# Designing a minibinder for a NusG-like protein

A single tryptophan stands out among the aliphatic side chains, histidines and arginines of this binding site. It belongs to our target, a NusG-like N-terminal domain-containing protein from Hyphomicrobiales, of which the sequence here may be just one domain. The binder has 93 residues and two helices. All structures are models, and all effects on binding are computed estimates that no experiment has checked.

Target sequence: MTRDMTSLEAELGTDSLRRLERDAALRRMRLDEQHALTEAHDQATWYVAAVHPGHEQQVETVLKDIGAEALVPMRKGKQRRRRGRMLPVRDEVLMTGYVLVRFVSTARALRGLLSLDHVIAILGGWETPYPVSDDKVAQIMRKADNGDFDYERHSDVMVEAGDRVMIGDGIFEGQVGTVVTANSKGKGDVVVEVDLFGRLTPMVVPLAVVGKV

Starting binder: SLEELFKDEEEFDEELMEKKLKYSEESYQKMKKKVEEDDDDDDDDDDKIEAAYSYLKYIKFKNQIEESDDFLKKLSKKEFKEELKELKKKKKE

Predicted starting complex, target first:
């Protein structure tokens, strides 16, 4: 059965989603006011730039060219066959639509980041960007290289739209989200929406790293 | 350095955010068309993942565009206030 895109848009509801995002954004702004700009770091730390999906490595290259530390975790993609032959396994982006970037989050740096082609946001918002520790980034890169996040990694977990799941590994380890849609064959990915400090954040994560709550 | 991208005298491109949003919409529409044109009833989960995520990213960005504009305006005000504060400090000295 082919999934109808008009049906998907109706299920997600453009006006309903917009209202939910606005309410979450307003709540986030009030919390940010309480935390103040003093959470901005005077030392470099990792942040997560949101980018147009498919442009992660392009943005990574631009960031490196201007002297910023940037990383795009990679994994092995889907096994593919054509006429009985195994095709070479592709390297593909693990965190679709996201780029890890390490910098001092000054006003000028944040403006510079937003000025780059395909950069659309920063996780956590521009006033209090969500920091990721050096140790966590290093761990994720090692695990990605070890194949822990590969597309073909098996999972016995079966989830449906509306299920609550916990992300058990990766940058968003420990977060709970709501399933939007998922692979149904014990491998591949799941789309979840996670409330990160009042901000509904869509993510594609490996099915192998989620568990029902 | 990211700070070097935003020169002191350079104005922010007013069309930058709209250009990014237009790209998001076009990318979503291309993907929507791709899924709708696959009418062999193929149960390709990967297409469902891509479609849903592309839609959510597009809608989230569309809903955030005013926040990004407000951030730029608020930041400029903070920088201006800091300059005024330093000027007042110098006059009292």
């Amino acid at each position: 059965m082919t999934r109808d895109m008009t049906s998907l848009e109706a299920e997600l509801g453009t006006d309903s989603l917009r209202r939910l995002e606005r309410d979450a954004a307003l709540r986030r702004m009030r919390l940010d006011e309480q935390h103040a700009l003093t959470e901005a770091h005077d030392q470099a730390t990792w942040y997560v730039a949101a980018v147009h999906p498919g442009h992660e490595q392009q943005v990574e290259t631009v960031l490196k060219d201007i002297g910023a530390e940037a990383l795009v975790p990679m994994r092995k993609g889907k096994q593919r066959r054509r006429r009985g032959r195994m095709l070479p396994v592709r390297d593909e982006v693990l965190m679709t639509g996201y780029v890890l970037v390490r910098f001092v989050s000054t006003a000028r740096a944040l403006r510079g980041l937003l000025s780059l082609d395909h950069v659309i946001a920063i996780l956590g918002g521009w006033e209090t960007p969500y920091p990721v520790s050096d140790d966590k980034v290093a761990q994720i890169m090692r695990k990605a290289d070890n194949g822990d996040f590969d597309y073909e990694r098996h999972s016995d977990v079966m989830v449906e739209a509306g299920d609550r799941v916990m992300i058990g590994d990766g940058i968003f380890e420990g977060q709970v989200g709501t399933v939007v849609t998922a692979n149904s064959k014990g491998k591949g990915d799941v789309v979840v929406e996670v409330d990160l400090f009042g901000r509904l954040t869509p993510m594609v994560v490996p099915l192998a790293v989620v568990g029902k709550v | 350095s990211l700070e070097e991208l935003f020169k002191d005298e350079e104005e922010f491109d007013e069309e930058l955010m709209e250009k990014k949003l237009k790209y998001s919409e076009e990318s979503y529409q291309k993907m929507k068309k791709k899924v709708e044109e696959d009418d062999d009833d193929d149960d390709d989960d990967d297409d469902k993942i891509e479609a849903a995520y592309s839609y959510l990213k597009y809608i989230k960005f569309k809903n955030q565009i005013e926040e990004s504009d407000d951030f730029l305006k608020k930041l400029s005000k903070k920088e201006f206030k800091e300059e005024l504060k330093e000027l007042k400090k110098k006059k009292k000295e």

Each mutant is made from the running best, initially the starting binder, and compared with it. Replacements are always in the binder.

## Lys57→Phe

Q: Lys57, in the second helix, lies against the target's Pro53 and Pro202 and hydrogen-bonds to the backbone of Gly97. What happens with an aromatic ring here?

A: The mutant is disfavored by the calculation. Phenylalanine touches the target's Val51, Pro53, Gly97, Tyr98 and Ile120, but loses Pro202 and cannot donate the hydrogen bond. The added packing may not repay the loss of a polar tip.

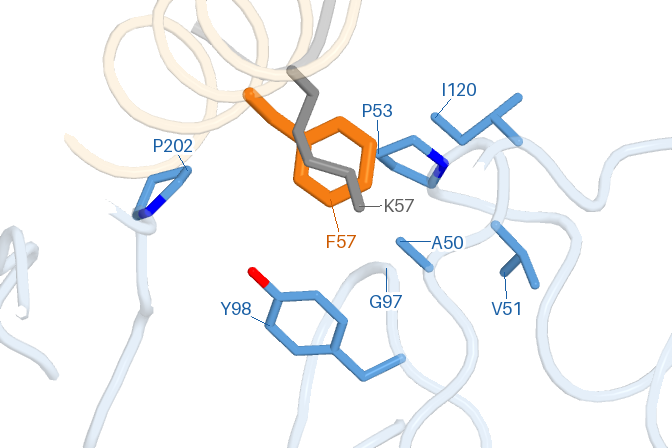
Lys57→Phe near the target's Pro53, Gly97 and Tyr98, with the old side chain gray, the new one orange and target residues blue. Only one of the repeated predictions is pictured each time, with dashes for its possible hydrogen bonds; a bond that most other predictions lack is treated as absent in the text.

## Lys60→Leu/Leu75→Ala/Glu79→Lys

Q: Along the second helix, Lys60 pairs with the target's Glu21, bonds to the Leu200 backbone and touches Thr201 and Pro202. Leu75 rests on the target's Ala107 and Arg111, and Glu79 forms a salt bridge with that arginine. How does replacing all three fare?

A: The score is essentially level, so the running best stays. Leu60 keeps only the target's Pro202, Ala75 only Arg111, and Lys79 has no lasting partner. The binder's Phe71 gains a backbone hydrogen bond to Arg111. The lost interactions may matter little, or the effects may cancel.

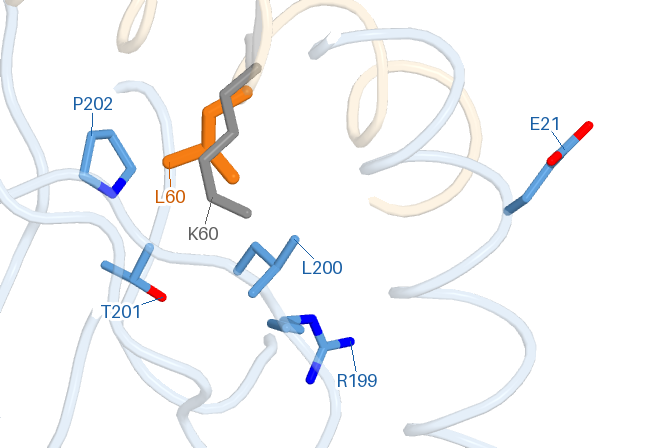
Lys60→Leu with the target's Glu21, Leu200, Thr201 and Pro202.

## Ser68→Val

Q: Ser68, in the second helix, hydrogen-bonds to the target's tryptophan, Trp126. What does a branched, nonpolar side chain do?

A: The calculation shows no clear preference, and serine remains. Valine only grazes the target's Leu114 and Trp126, which suggests that this hydrogen bond is dispensable.

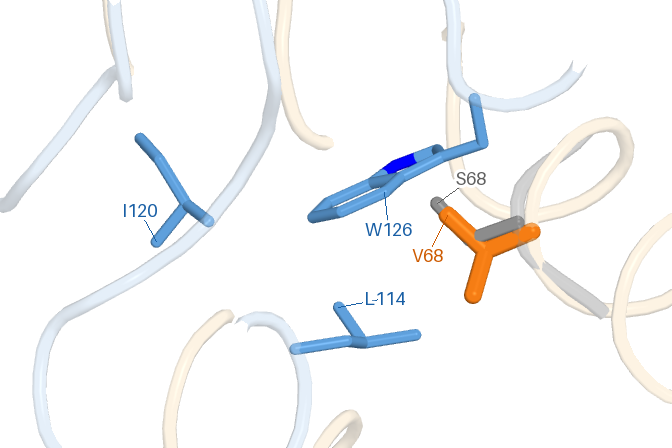
Ser68→Val beside the target's Leu114, Ile120 and Trp126.

## Leu16→Met/Asp41→Pro/Asp69→Glu

Q: Leu16, in the first helix, just brushes the target's Leu114 and Ser115. Asp41 and Asp69, in the second, have no persistent target contacts. What comes of changing them together?

A: A predicted gain, and all three enter the running best. Met16 settles against the target's Ser115, while Pro41 and Glu69 stay clear of the interface. Elsewhere, the binder's Lys60 and Glu67 gain salt bridges to the target's Asp23 and Arg27, respectively. Methionine's flexibility may improve the fit, and proline often suits the start of a helix, but no replacement can be credited alone.

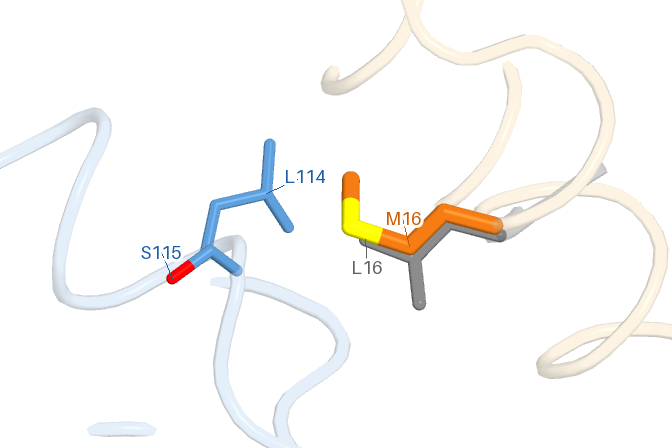
Leu16→Met next to the target's Leu114 and Ser115.

## Tyr23→Ile

Q: Tyr23, in the first helix, sits among the target's His52, His55 and His118 and hydrogen-bonds to His55. How does an aliphatic residue compare?

A: It is inferior by the score, and tyrosine stays. Isoleucine still meets His52 and His118 but loses His55 altogether. The histidine cluster probably suits a long, flat side chain ending in a hydroxyl.

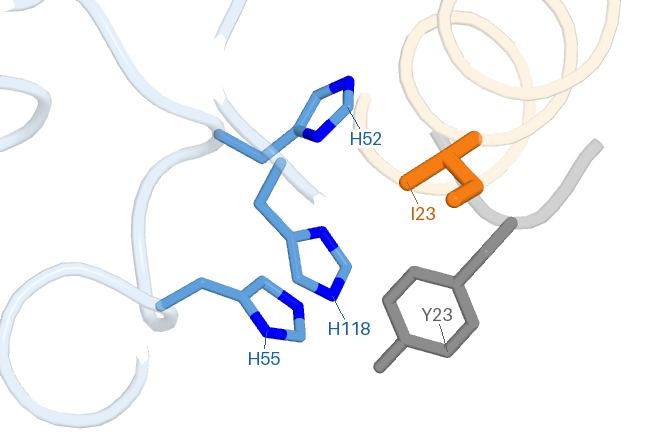
Tyr23→Ile among the target's His52, His55 and His118.

## Lys48→Arg

Q: Lys48, in the second helix, makes only glancing contact with the target's Thr181 and Ala182. What if the positive charge comes from arginine?

A: The prediction hardly moves, so lysine is kept. Arginine hydrogen-bonds to the target's Thr181 and the Ala182 backbone, while the binder's Ile49 trades Thr181 and Val190 for Asn183. Exposed hydrogen bonds compete with water, which may be why these add so little.

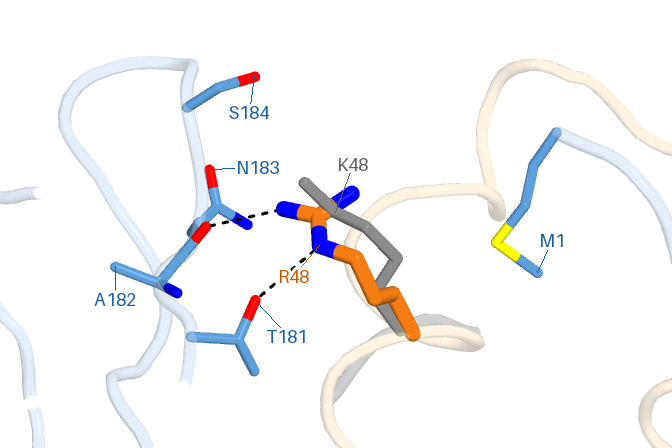
Lys48→Arg near the target's Thr181 and Ala182.

## Tyr55→Trp

Q: Tyr55, in the second helix, lies on Glu9, Leu12 and Gly13 near the target's N-terminus. What is the effect of a larger ring?

A: The result is a predicted loss. Tryptophan retains the target's Glu9 and Leu12 but not Gly13, and the binder's Tyr28 and Lys32 stop packing against that glutamate. The bulkier ring may unsettle this stretch of the target.

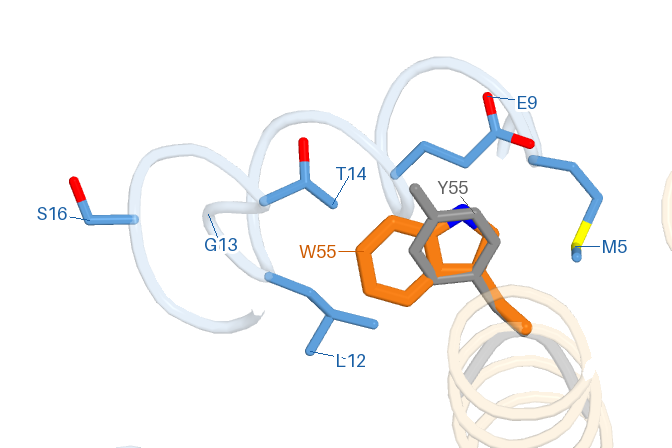
Tyr55→Trp with the target's Glu9, Leu12 and Gly13.

## Ile49→Val

Q: Ile49, in the second helix, covers the target's Thr181, Ala182, Asp189, Val190 and Val191 on a set of strands. Does removing one carbon matter?

A: Yes, the calculation disfavors it. Valine reaches Ala182, Asp189 and Val191 but misses Thr181 and Val190. Isoleucine lets go of those same residues in the Ser68→Val and Lys48→Arg mutants without penalty, so the likelier cause is less buried nonpolar surface overall.

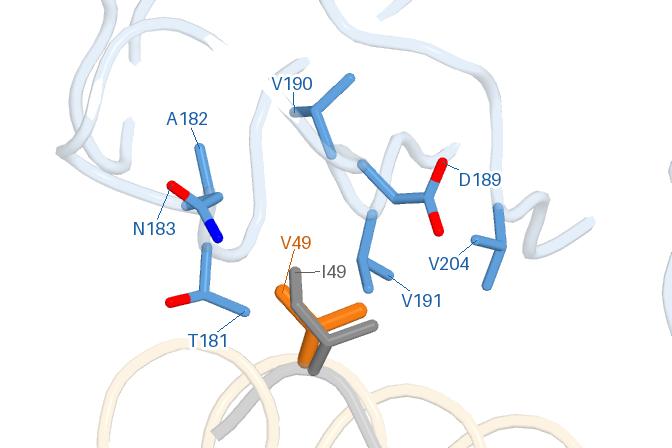
Ile49→Val against the target's Thr181, Ala182, Asp189, Val190 and Val191.

## Asp45→Glu

Q: Asp45, early in the second helix, touches the target's Asn183 and hydrogen-bonds to both the side chain and backbone of Ser184. What does a longer acid change?

A: Very little by the score, and aspartate stays. Glutamate preserves these interactions and also leans on Ser184. This target loop seems to accommodate either length.

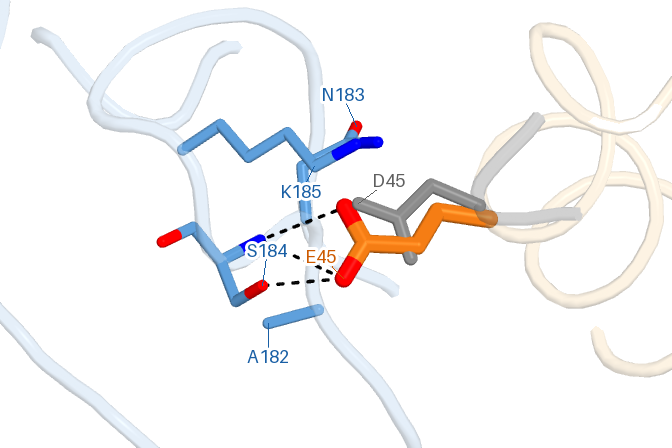
Asp45→Glu beside the target's Asn183, Ser184 and Lys185.

## Asp8→Glu

Q: Asp8, in the first helix, now only skims the target's Arg108. What does the same lengthening do here?

A: This mutant is favored by the calculation and becomes the running best. Glu8 rests against the target's Arg22, and the binder's Glu9 gains packing with Leu26 and a salt bridge to Arg30. The binder's first residues give up the target's Ile66 and Phe103. The benefit probably comes from this rearrangement, which sets an acidic stretch against an arginine-rich target helix. Glutamate's greater helix propensity may also help.

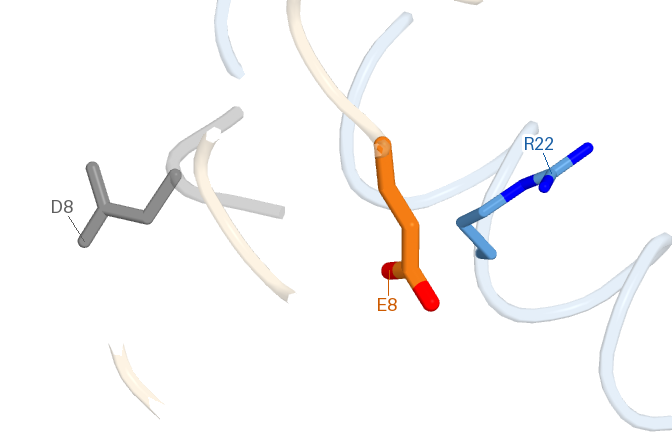
Asp8→Glu near the target's Arg22, with the old binder superimposed on the new pose.

## Asp42→Glu

Q: Asp42, near the start of the second helix, hydrogen-bonds through its backbone to the target's Lys78. How does glutamate fare?

A: It is a tie by the score, so the running best is unchanged. Glu42 has only marginal contact with the target's Lys78 and Lys185, suggesting that little depends on the backbone bond.

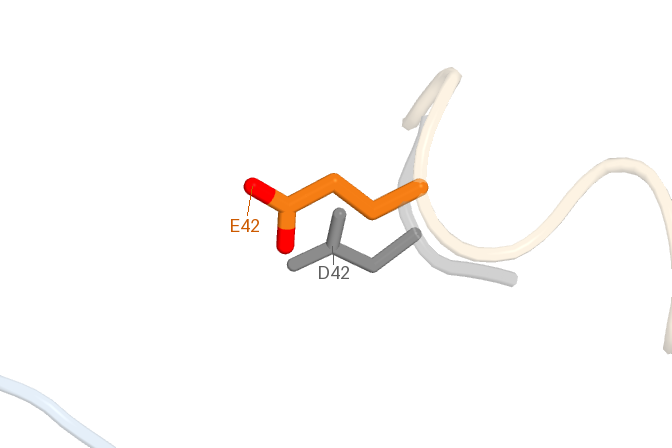
Asp42→Glu, with no target residue near enough to be drawn.

## Tyr23→Ile/Asp42→Glu/Phe71→Met

Q: Tyr23 still engages the target's histidines, and Asp42 its Lys78. Phe71, in the second helix, lies against the target's Leu110 and Trp126. What does this combination give?

A: A large predicted loss. Ile23 again misses the target's His55, Glu42 only grazes the nearby lysines, and Met71 keeps Trp126 but exchanges Leu110 for Glu127. The binder's Glu8 and Glu9 also lose their packing on the arginine-rich helix. Given the earlier single mutants, Tyr23→Ile probably contributes. Losing the ring at position 71 may add to the cost, but that replacement is never tested alone.

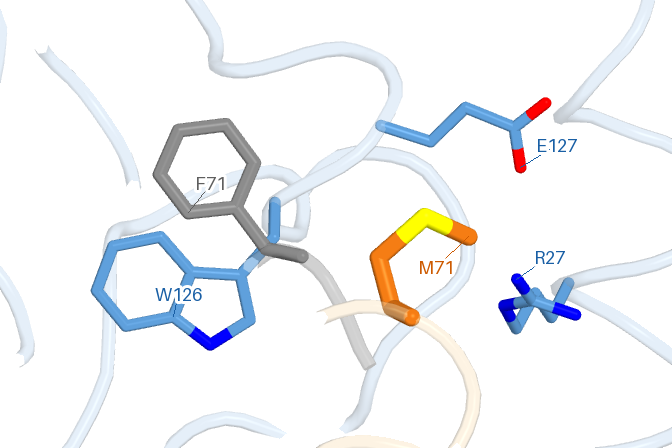
Phe71→Met with the target's Arg27, Trp126 and Glu127, the old binder overlaid on the new pose.

## Ile49→Thr

Q: Ile49 still spans the target's strands at Thr181, Ala182 and Asp189 through Val191. What about a branched residue carrying a hydroxyl?

A: Threonine is inferior by the score. It holds only the target's Val191 and forms no hydrogen bond to the target. Together with the valine result, this suggests that the patch needs isoleucine's nonpolar bulk.

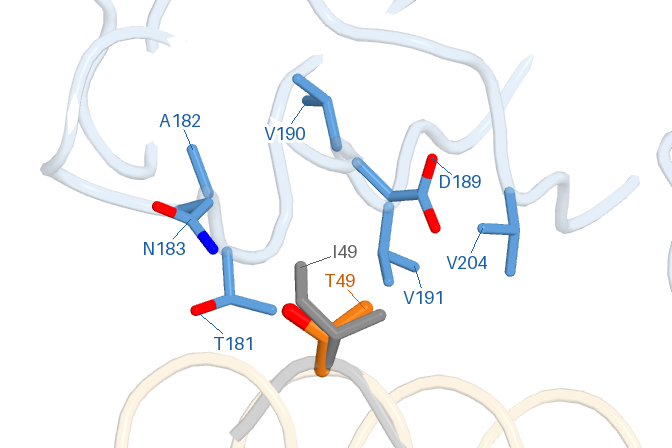
Ile49→Thr facing the target's Thr181, Ala182, Asp189, Val190 and Val191.

## Lys7→Glu/Lys57→Phe/Glu79→Gln

Q: Lys7, in the first helix, has no regular target partner. Lys57 now touches the target's Pro53 and hydrogen-bonds to Tyr98, while Glu79 pairs with the target's Arg111 but sits near the like-charged Glu33. How do these replacements work together?

A: The calculation strongly disfavors them. The pose shifts, and the binder's Glu8 and Glu9 lose their packing on the target's Arg22, Leu26 and Arg30. Glu7 remains unengaged. Phe57 meets the target's Ala50, Val51, Pro53, Gly97 and Ile120 without a hydrogen bond, and Gln79 moves to Arg108. Phe57 is a plausible contributor, being disfavored alone, but the shares cannot be separated.

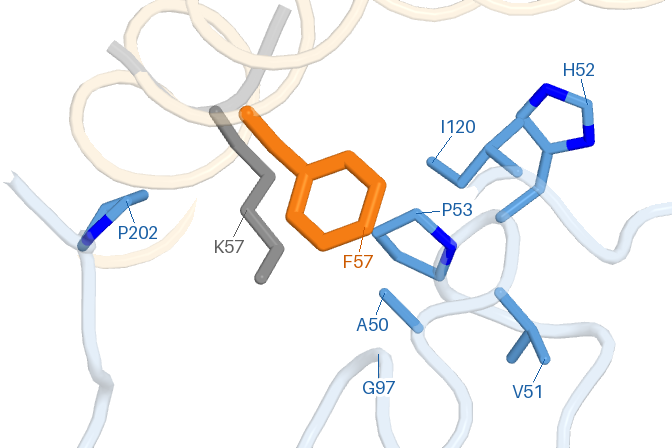
Lys57→Phe near the target's Val51, Pro53, Gly97 and Ile120, with the old binder placed on the new pose.

## Asp43→Glu

Q: Asp43, early in the second helix, forms a salt bridge with the target's Lys78. Does the length of the acid matter?

A: The calculation rates the two about equally, and aspartate is retained. Glutamate makes the same salt bridge, probably because the flexible lysine can reach either.

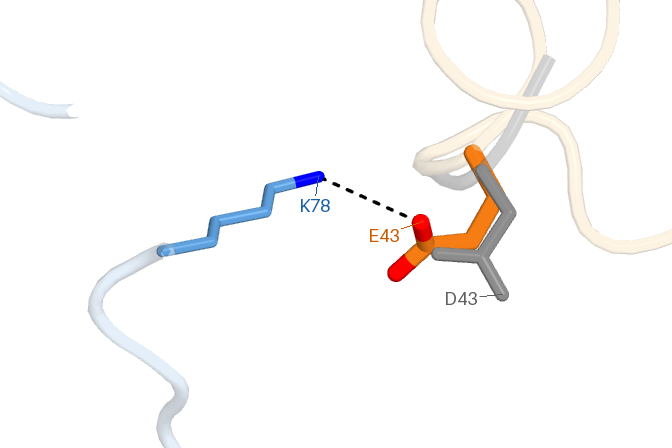
Asp43→Glu with the target's Lys78.

## The resulting design

The best design overall carries Asp8→Glu/Leu16→Met/Asp41→Pro/Asp69→Glu. It is far superior to the start by the score, and its interface is predicted with confidence.

Final binder: SLEELFKEEEEFDEEMMEKKLKYSEESYQKMKKKVEEDDDPDDDDDDKIEAAYSYLKYIKFKNQIEESEDFLKKLSKKEFKEELKELKKKKKE

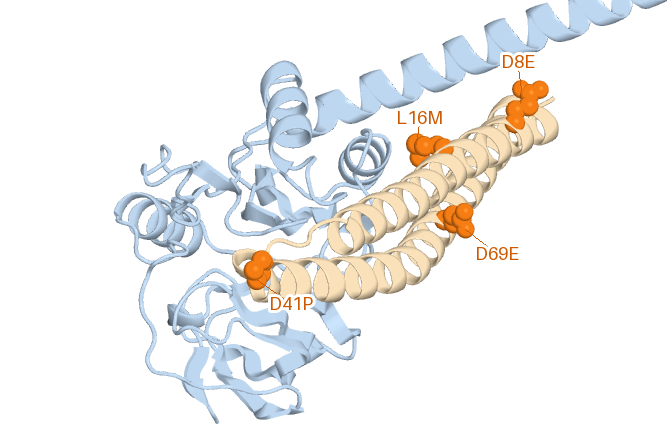
The final complex, with the target pale blue, the binder pale orange and side chains that differ from the start as orange spheres.

## What this target wants

On the binder's first helix, the predictions favor glutamate at position 8, within an acidic stretch facing the target's Arg22 and Arg30, and tyrosine at 23 among the histidines. Met16 belongs to a favored combination, along with Pro41 and Glu69 outside the interface.

On the second helix, they favor isoleucine at 49 on the target's strands and lysine at 57, where its tip can hydrogen-bond. Phe71 against the target's Trp126 is worth keeping, on less direct evidence. The binder's Lys20, Tyr53, Leu56 and Phe61 also carry the modeled interface, though they are never varied. Either acid serves at 42, 43 and 45, and positions 48 and 68 tolerate the replacements tried.

The predictions argue against a smaller side chain at 49, isoleucine at 23 and phenylalanine at 57. They also disfavor tryptophan at 55, although that comparison precedes the rearrangement and Tyr55 is not among the final contacts.